# Fitting a minibinder to a hydrophobic helical face

How do you cover an oily surface that is edged with charges? The target, a transferase hexapeptide repeat containing protein from Chloroflexota, offers a helical face of leucine, isoleucine and phenylalanine, bordered by arginine, lysine and glutamate. A binder has to bury the hydrocarbon while leaving the charges with water or a partner.

The target sequence is: MGDKSRPISIFHPRINKPRFYPLLRIFTEIILLRYRLTMRGRLRIGRGFICNQRLRISGPGKVVIGDWVNAWAHQEPTMLITADKEAKIIIGNNVRLNGPTLIASRQIEIGDLCILGSAVVFDTDFHSVHKDRSTNRDAPVRKSPIKIGKNVWLAGQCAVLPGVHIGDDSVVGFRAVVTKDVPAGVIVAGNPARVVREISEESRHS

The starting minibinder, 75 residues long, is: GLQSFFDGFEDMIDDDDPDISKEKLKEFVKKMFKDLKEYAKGALKKDRKRLTKLFREVLEEDYGFDPDEFDIDFD

The predicted pose of the binder on its target:
């Protein structure tokens, strides 16, 4: 039960490119034709979704996208990949996707109002870290859901590793590698990422 | 081809020219339909009909063009 009068993000073309927005709707529907054919009910997309040809959706799992998401990618493709039949990628409302790669073996959830640059968000290690990883088919592989809160900014080329929860309003800096949970309202940077600053509601001091 | 169309469309959108003429928009829409018609041939019939309806509605309601000038039919 959401607020039906909630404003549309300033990063959405209905707001920042209103003259061209109607053509973008057509363009988006053309791009989506093949995904609607191949994914059917595994793909659900809300109102006002916009993308270009750099959108790549694949895999046997489910992808759910909210309202007013802008997936127009300028350089790197936006990749939404499910690696298992039970995997889910869930993207909230008013999210900006500009070239991230999400690969889910379990679940990746992106909250409302997030801005994602060319980040990589993987909820699986893909391979075991155990020393017998190359000779033991049963060597355990970490797979653990990722949850990104509301209004989080994942800057370009950053990484979010399995099992991480990122609190609301936080910023993950350029090329940061997030290995542990991030509290709400902070900026993290580095590899491994550490809190470098708390974000205040004050913008500037005079 | 189709990739060339995508690149050109993307450039037009990124340039975001607020003064683009109605005539230039009309030429672009005609090229869009021509280049994308083949792209839609593999789609479900219901999706092609929906796309045709959307295209015609956008032309008339959002841009004030006569949709019949464009011979829009993905079906």
């Amino acid at each position: 039960m959401g607020d039906k009068s909630r404003p549309i993000s300033i990063f959405h073309p209905r707001i920042n490119k209103p003259r061209f927005y109607p053509l973008l709707r057509i363009f988006t529907e053309i791009i989506l034709l093949r995904y609607r054919l191949t994914m059917r009910g595994r793909l659900r997309i809300g109102r006002g979704f916009i993308c270009n040809q750099r959108l790549r959706i694949s895999g046997p799992g489910k992808v759910v996208i909210g309202d007013w998401v802008n997936a127009w990618a300028h350089q790197e493709p936006t990749m939404l990949i499910t690696a298992d039949k039970e995997a889910k990628i869930i993207i909230g409302n008013n999210v900006r996707l500009n070239g991230p790669t999400l690969i889910a073996s379990r679940q990746i959830e992106i909250g409302d109002l997030c801005i994602l640059g060319s980040a990589v968000v993987f909820d699986t290690d893909f391979h075991s870290v155990h020393k017998d990883r190359s000779t033991n088919r049963d060597a355990p592989v970490r797979k653990s859901p990722i949850k990104i809160g509301k209004n989080v900014w994942l800057a370009g080329q950053c990484a979010v590793l399995p099992g991480v929860h990122i609190g609301d309003d936080s910023v993950v800096g350029f090329r940061a590698v997030v290995t542990k949970d991030v509290p709400a309202g902070v900026i993290v940077a580095g590899n491994p990422a550490r809190v470098v600053r708390e974000i205040s509601e004050e913008s500037r001091h005079s | 081809g189709l990739q060339s169309f995508f690149d050109g469309f993307e450039d037009m959108i990124d340039d975001d020219d607020p003064d683009i003429s109605k005539e230039k928009l009309k030429e672009f829409v005609k090229k869009m339909f021509k280049d994308l018609k083949e792209y839609a041939k593999g789609a479900l019939k219901k999706d092609r009909k929906r796309l045709t309806k959307l295209f015609r509605e956008v032309l008339e309601e959002d841009y004030g063009f006569d949709p019949d000038e464009f011979d829009i039919d993905f079906d």

Every structure and outcome here is a computed prediction, and none comes from an experiment. Substitutions always refer to the binder. Each mutant is built on and compared with the template, meaning the best design so far.

## Helix 1 and the neighbouring target loops

What happens to affinity when F9M+F55W+Y63I is introduced? Predicted affinity falls sharply. In the template, Phe9 rests on target Leu23, Leu24, Phe27 and Trp72, Phe55 meets target Ile26, and Tyr63 hydrogen-bonds to the target backbone. The mutant cannot be placed reliably on the target, so we cannot say which substitution does the damage.

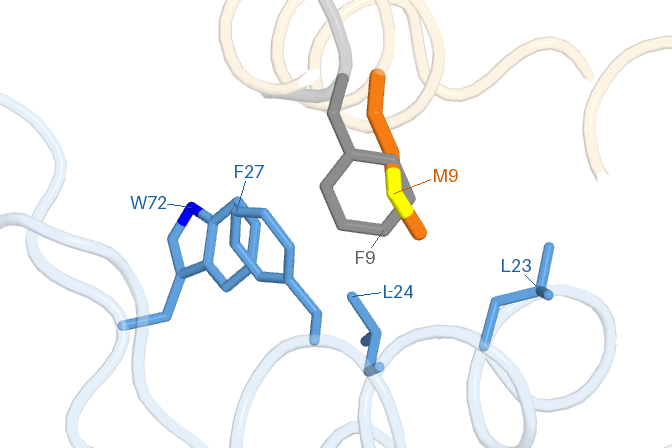
F9M is shown with the old side chain gray, the new one orange, and target Leu23, Leu24, Phe27 and Trp72 blue. Each close-up shows one of several predicted models, with close polar atoms joined by dashes; the text counts only contacts that most of the models share.

How would you characterise the impact of D14F+P18D on the bound state? The modelled bound state is about as stable as before, and the template stays. Phe14 lies against target Trp72 and His74, which Asp14 only grazed, while position 18 remains peripheral. Changes in hydrogen bonding elsewhere may offset the added packing.

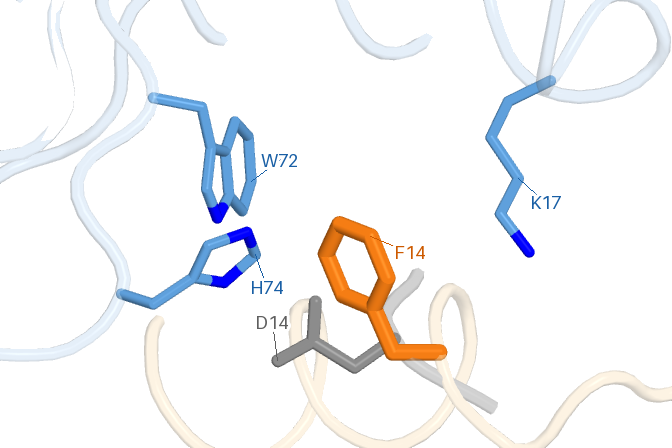
D14F is shown with target Lys17, Trp72 and His74.

Does I13V+D16Y+D62I compromise binding? Yes, predicted binding is weaker. The shorter Val13 loses target Phe20, and Tyr16 trades a salt bridge with target Lys17 for packing against that lysine and Phe20. Ile62 meets target Pro22 as the aspartate did. Perhaps the new ring cannot repay the lost ion pair.

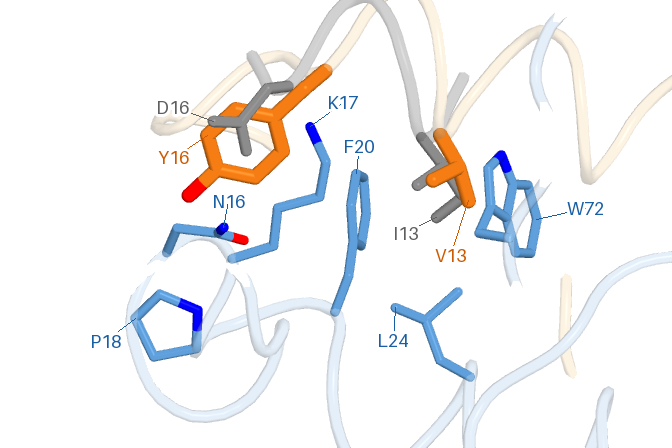
I13V and D16Y are shown with target Lys17, Phe20, Leu24 and Trp72.

Is D14F+K22Q+L36V likely to strengthen binding? Yes, predicted binding improves, and this mutant becomes the template. In helix 2, Gln22 hydrogen-bonds to target Arg19, whereas Lys22 had no steady partner, and Val36 retains target Ile30. Phe14 hardly reaches the target here, and binder Asp16 loses its salt bridge. A neutral amide plausibly suits an arginine better than a lysine does, though its contribution is not isolated.

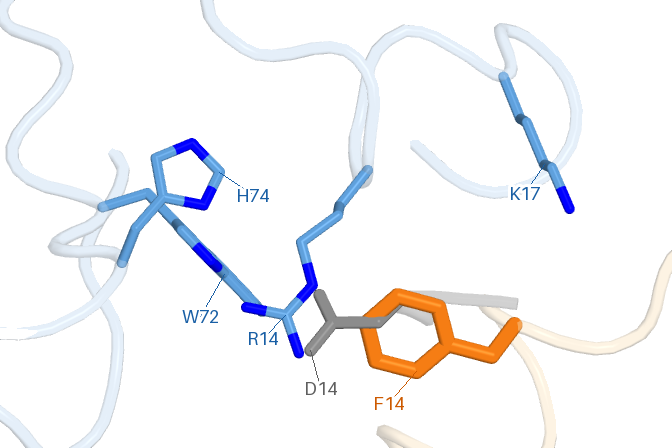
D14F is shown with target Arg14, Lys17, Trp72 and His74.

Does F9L+R50H tighten or loosen the modelled complex? It loosens it. Leu9 keeps target Leu23 and Phe27 but loses Leu24 and Trp72, suggesting that the ring's reach matters. In helix 3, His50 removes a like charge near target Arg36 but also gives up the salt bridge to target Glu29.

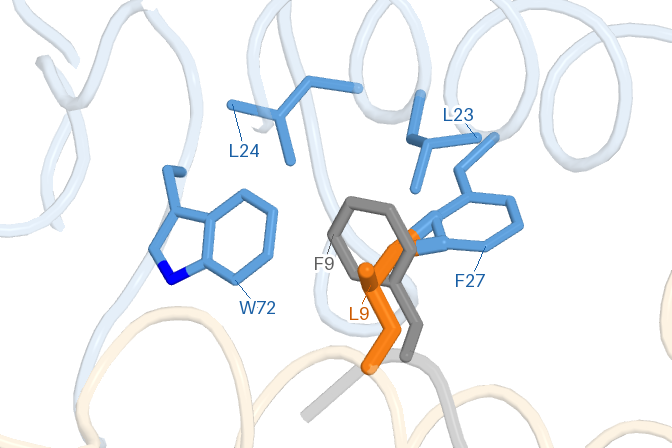
F9L is shown with target Leu23, Leu24, Phe27 and Trp72.

True or false: would F6Y+I13L boost affinity? True, predicted affinity goes up, and both substitutions join the template. Tyr6 keeps the phenylalanine's contacts with target Phe27, Ile31 and Gln53. Leu13 still meets target Phe20 and Trp72, though its backbone hydrogen bond to Lys17 goes. Binder Phe14 now settles against target Ile15. Helix 1 may sit more comfortably, but the contacts do not clearly explain the gain.

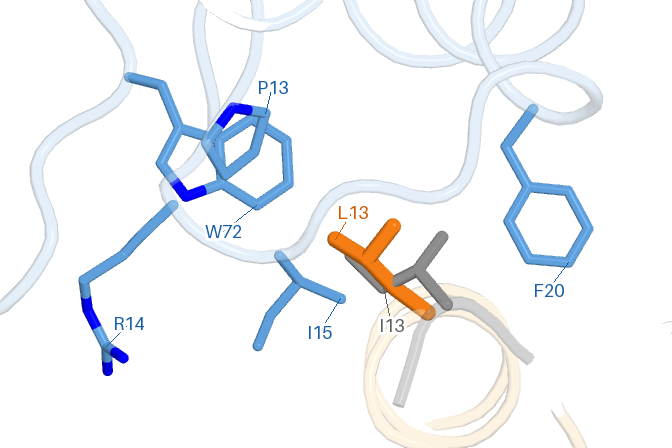
I13L is shown with target Ile15, Phe20 and Trp72.

## The binder's first loop and the central hydrophobic patch

What happens to affinity with P18D+I20V+M32L? Predicted affinity falls steeply. In the loop, Asp18 gains a salt bridge to target Lys17, and Val20 preserves the isoleucine's contacts. In helix 2, Met32 lay against target Leu23 and Ile26, whereas Leu32 meets Ile26 and Ile30. A branched leucine may fit poorly where flexible methionine could stretch out.

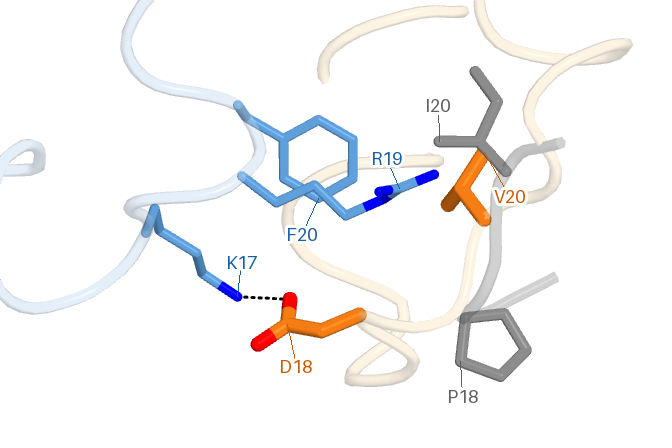
I20V and P18D are shown with target Lys17, Arg19 and Phe20.

How does D19N+M32L affect the bound state? The modelled bound state is greatly destabilised. Binder position 19 has no lasting target contact either way, while Leu32 leaves target Leu23 and Ile26 for Ile30. That casts more suspicion on M32L, although an effect of Asn19 on the loop remains possible.

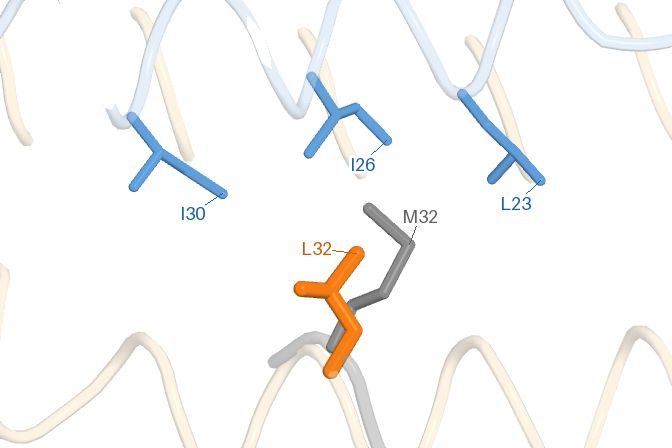
M32L is shown with target Leu23, Ile26 and Ile30.

Does L2M+F55Y+Y63I compromise binding? Yes, severely, in the prediction. Position 2 still only brushes target Ile30, and Tyr55 keeps target Ile26. Ile63, in helix 3, loses both target Pro22 and the hydrogen bond to the backbone of target Arg19. Isoleucine has neither the ring nor the hydroxyl for that job, which offers a likely explanation.

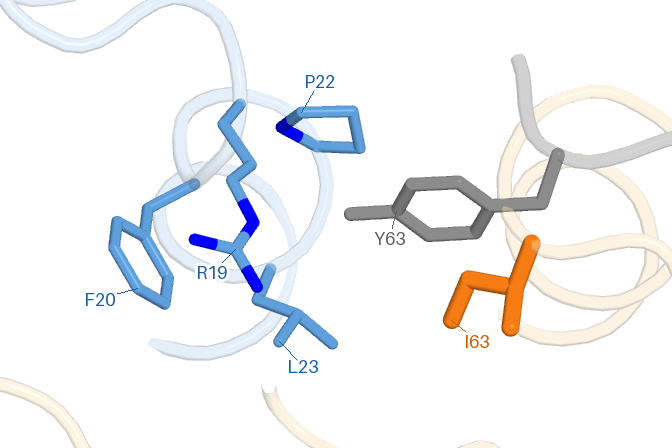
Y63I is shown with target Arg19, Phe20, Pro22 and Leu23.

Is Y6F+F9A likely to strengthen binding? No, it is predicted to weaken it greatly. Phe6 keeps the tyrosine's partners and adds target Ile30, but Ala9 retains only target Phe27, losing Leu23 and Leu24. Removing that ring probably leaves a hollow in the interface, and the reversion at position 6 may cost something too.

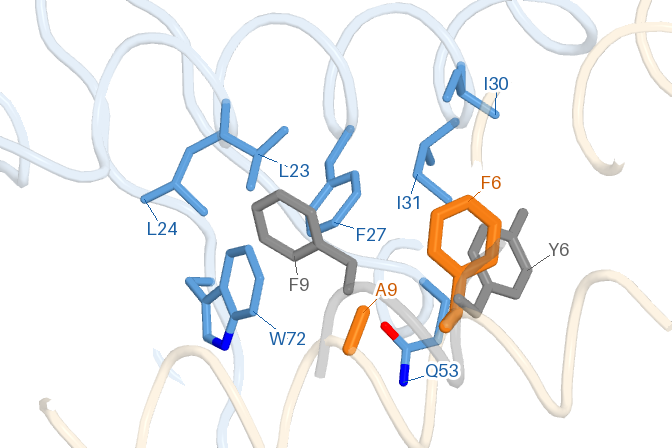
Y6F and F9A are shown with target Leu23, Leu24, Phe27, Ile31 and Gln53.

Does V29F+M32L tighten or loosen the modelled complex? It loosens it considerably. Phe29 presses against target Leu23, which Val29 scarcely reached, but Leu32 loses that residue and only skims target Ile26. M32L has now accompanied a large decline with three different sets of companions, so methionine appears to fit this spot particularly well.

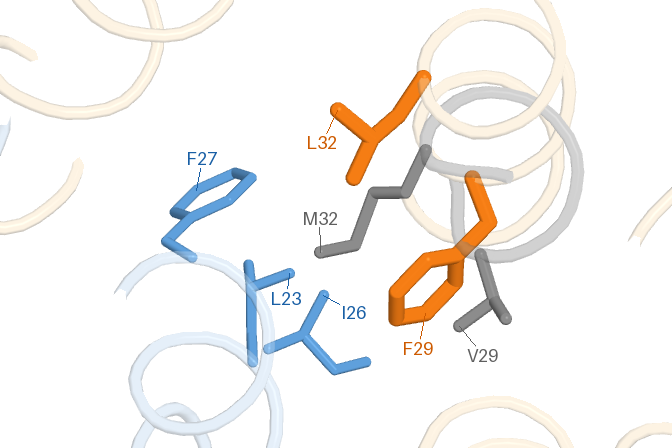
M32L and V29F are shown with target Leu23, Ile26 and Phe27.

## The ends of the target helix

True or false: would F5L+L44F+D62N boost affinity? False, predicted affinity goes down. Leu5 keeps target Phe27 but loses Ile30. In the loop after helix 2, Phe44 keeps target Leu37 but loses Arg40. Asn62 still meets target Pro22, so the reduced packing at positions 5 and 44 seems the likelier cause.

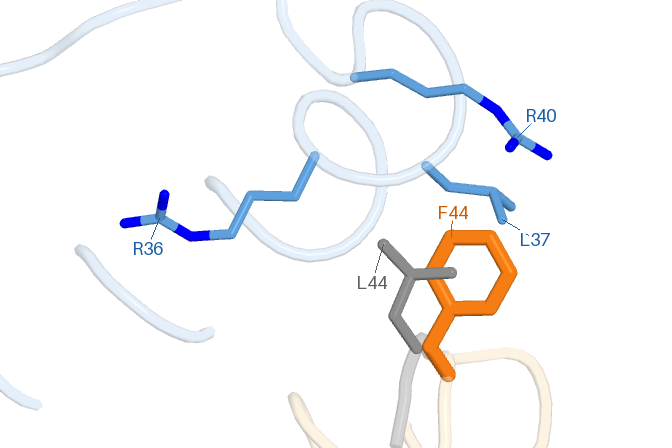
L44F is shown with target Arg36, Leu37 and Arg40.

What happens to affinity when I20V+A43S is introduced? Predicted affinity falls. Val20 keeps its backbone hydrogen bond to target Arg19 and its contact with Phe20, even adding Lys17. Ser43 meets target Leu33 as alanine did. These contacts do not explain the decline, though a hydroxyl beside leucine could be costly to bury.

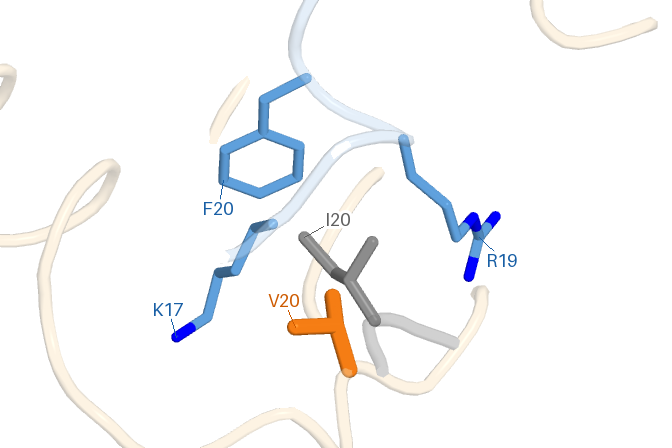
I20V is shown with target Lys17, Arg19 and Phe20.

What does P18D+D62N do to the bound state? Its computed stability is essentially unaltered, and the template stays. Asp18 forms a salt bridge to target Lys17 where proline had no partner, and Asn62 remains against target Pro22. An ion pair at the rim may earn little more than it costs in lost hydration.

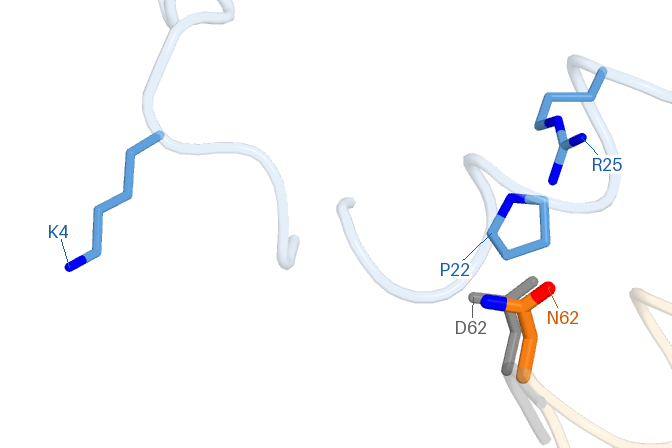
D62N is shown with target Lys4, Pro22 and Arg25.

## The flanks along helices 1 and 3

Does E10D+F55M+V58I compromise binding? Yes, predicted binding suffers. Asp10 exchanges a hydrogen bond to target Gln53 for a salt bridge to Arg54. Ile58 keeps the valine's contacts with target Pro22 and Ile26, but Met55 hardly reaches the Ile26 that Phe55 covered. The lost aromatic packing may outweigh the new ion pair.

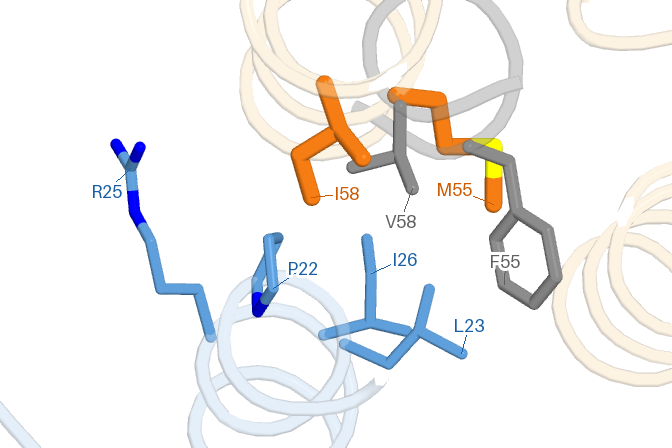
V58I and F55M are shown with target Pro22, Leu23, Arg25 and Ile26.

Is Q22R+Y39T+L51Y likely to strengthen binding? No, far weaker binding is expected. Arg22 loses the hydrogen bond to target Arg19, and Thr39 loses target Leu33. Where Leu51 met only target Ile30, Tyr51 also reaches Glu29 and Leu33. The whole binder shifts, taking its Phe5 and Tyr6 off target Phe27, possibly to accommodate the added bulk.

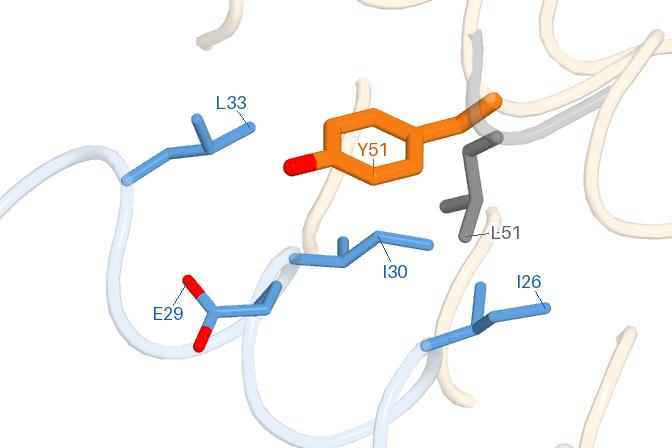
L51Y is shown with target Ile26, Glu29, Ile30 and Leu33, with the old binder overlaid on the new pose.

Does Y6R+R50Y tighten or loosen the modelled complex? It loosens it greatly. Arg6 keeps target Gln53 but abandons Phe27 and Ile31, a patch poorly suited to a charge. Tyr50 rests on target Glu29 and removes the like charge near Arg36, while binder Glu57 loses its salt bridge to target Arg25. Any relief from repulsion seems too small to cover these losses.

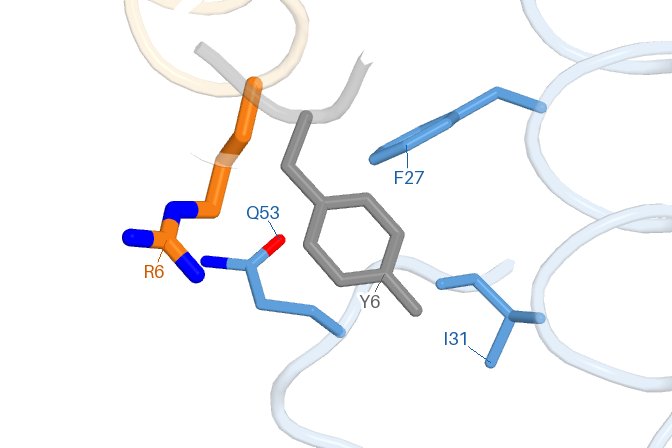
Y6R is shown with target Phe27, Ile31 and Gln53.

## What this surface asks of a binder

The best design carries F6Y+I13L+D14F+K22Q+L36V. It is predicted to bind far better than the starting design, with a confidently modelled interface.

Its sequence is: GLQSFYDGFEDMLFDDDPDISQEKLKEFVKKMFKDVKEYAKGALKKDRKRLTKLFREVLEEDYGFDPDEFDIDFD

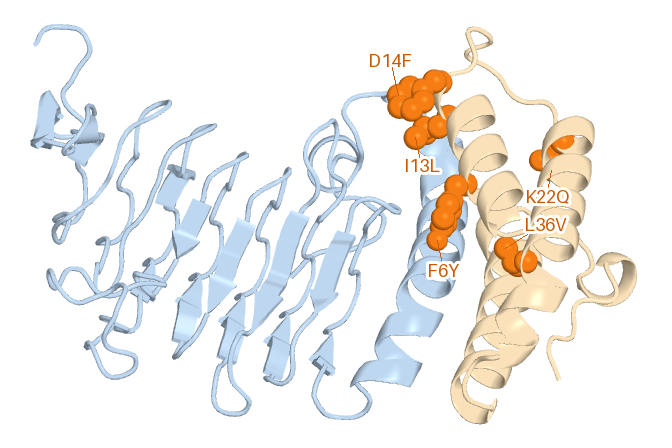
The final complex is shown with the target pale blue, the binder pale orange, and the side chains that differ from the start as orange spheres.

The predictions favour broad hydrophobic cover of the target helix. Binder positions 5, 6 and 9 supply aromatic rings around target Phe27, flexible Met32 spans target Leu23 and Ile26, and Phe55 adds a ring against that isoleucine. Binder Tyr63 combines packing with a hydrogen bond to the target backbone. Tyr6 with Leu13 is favoured as a pair, and neutral Gln22 with Phe14 and Val36 as a group.

Because the substitutions came in combinations, the warnings are inferences too. The predictions disfavour designs that remove those central rings, put leucine at 32 or a charge at 6, or combine extra bulk at 51 with arginine at 22 and a smaller residue at 39. No mutant in which a substitution forms a new salt bridge comes out ahead. The favoured approach is to preserve the hydrophobic fit first, then meet its polar border with well-placed hydrogen bonds.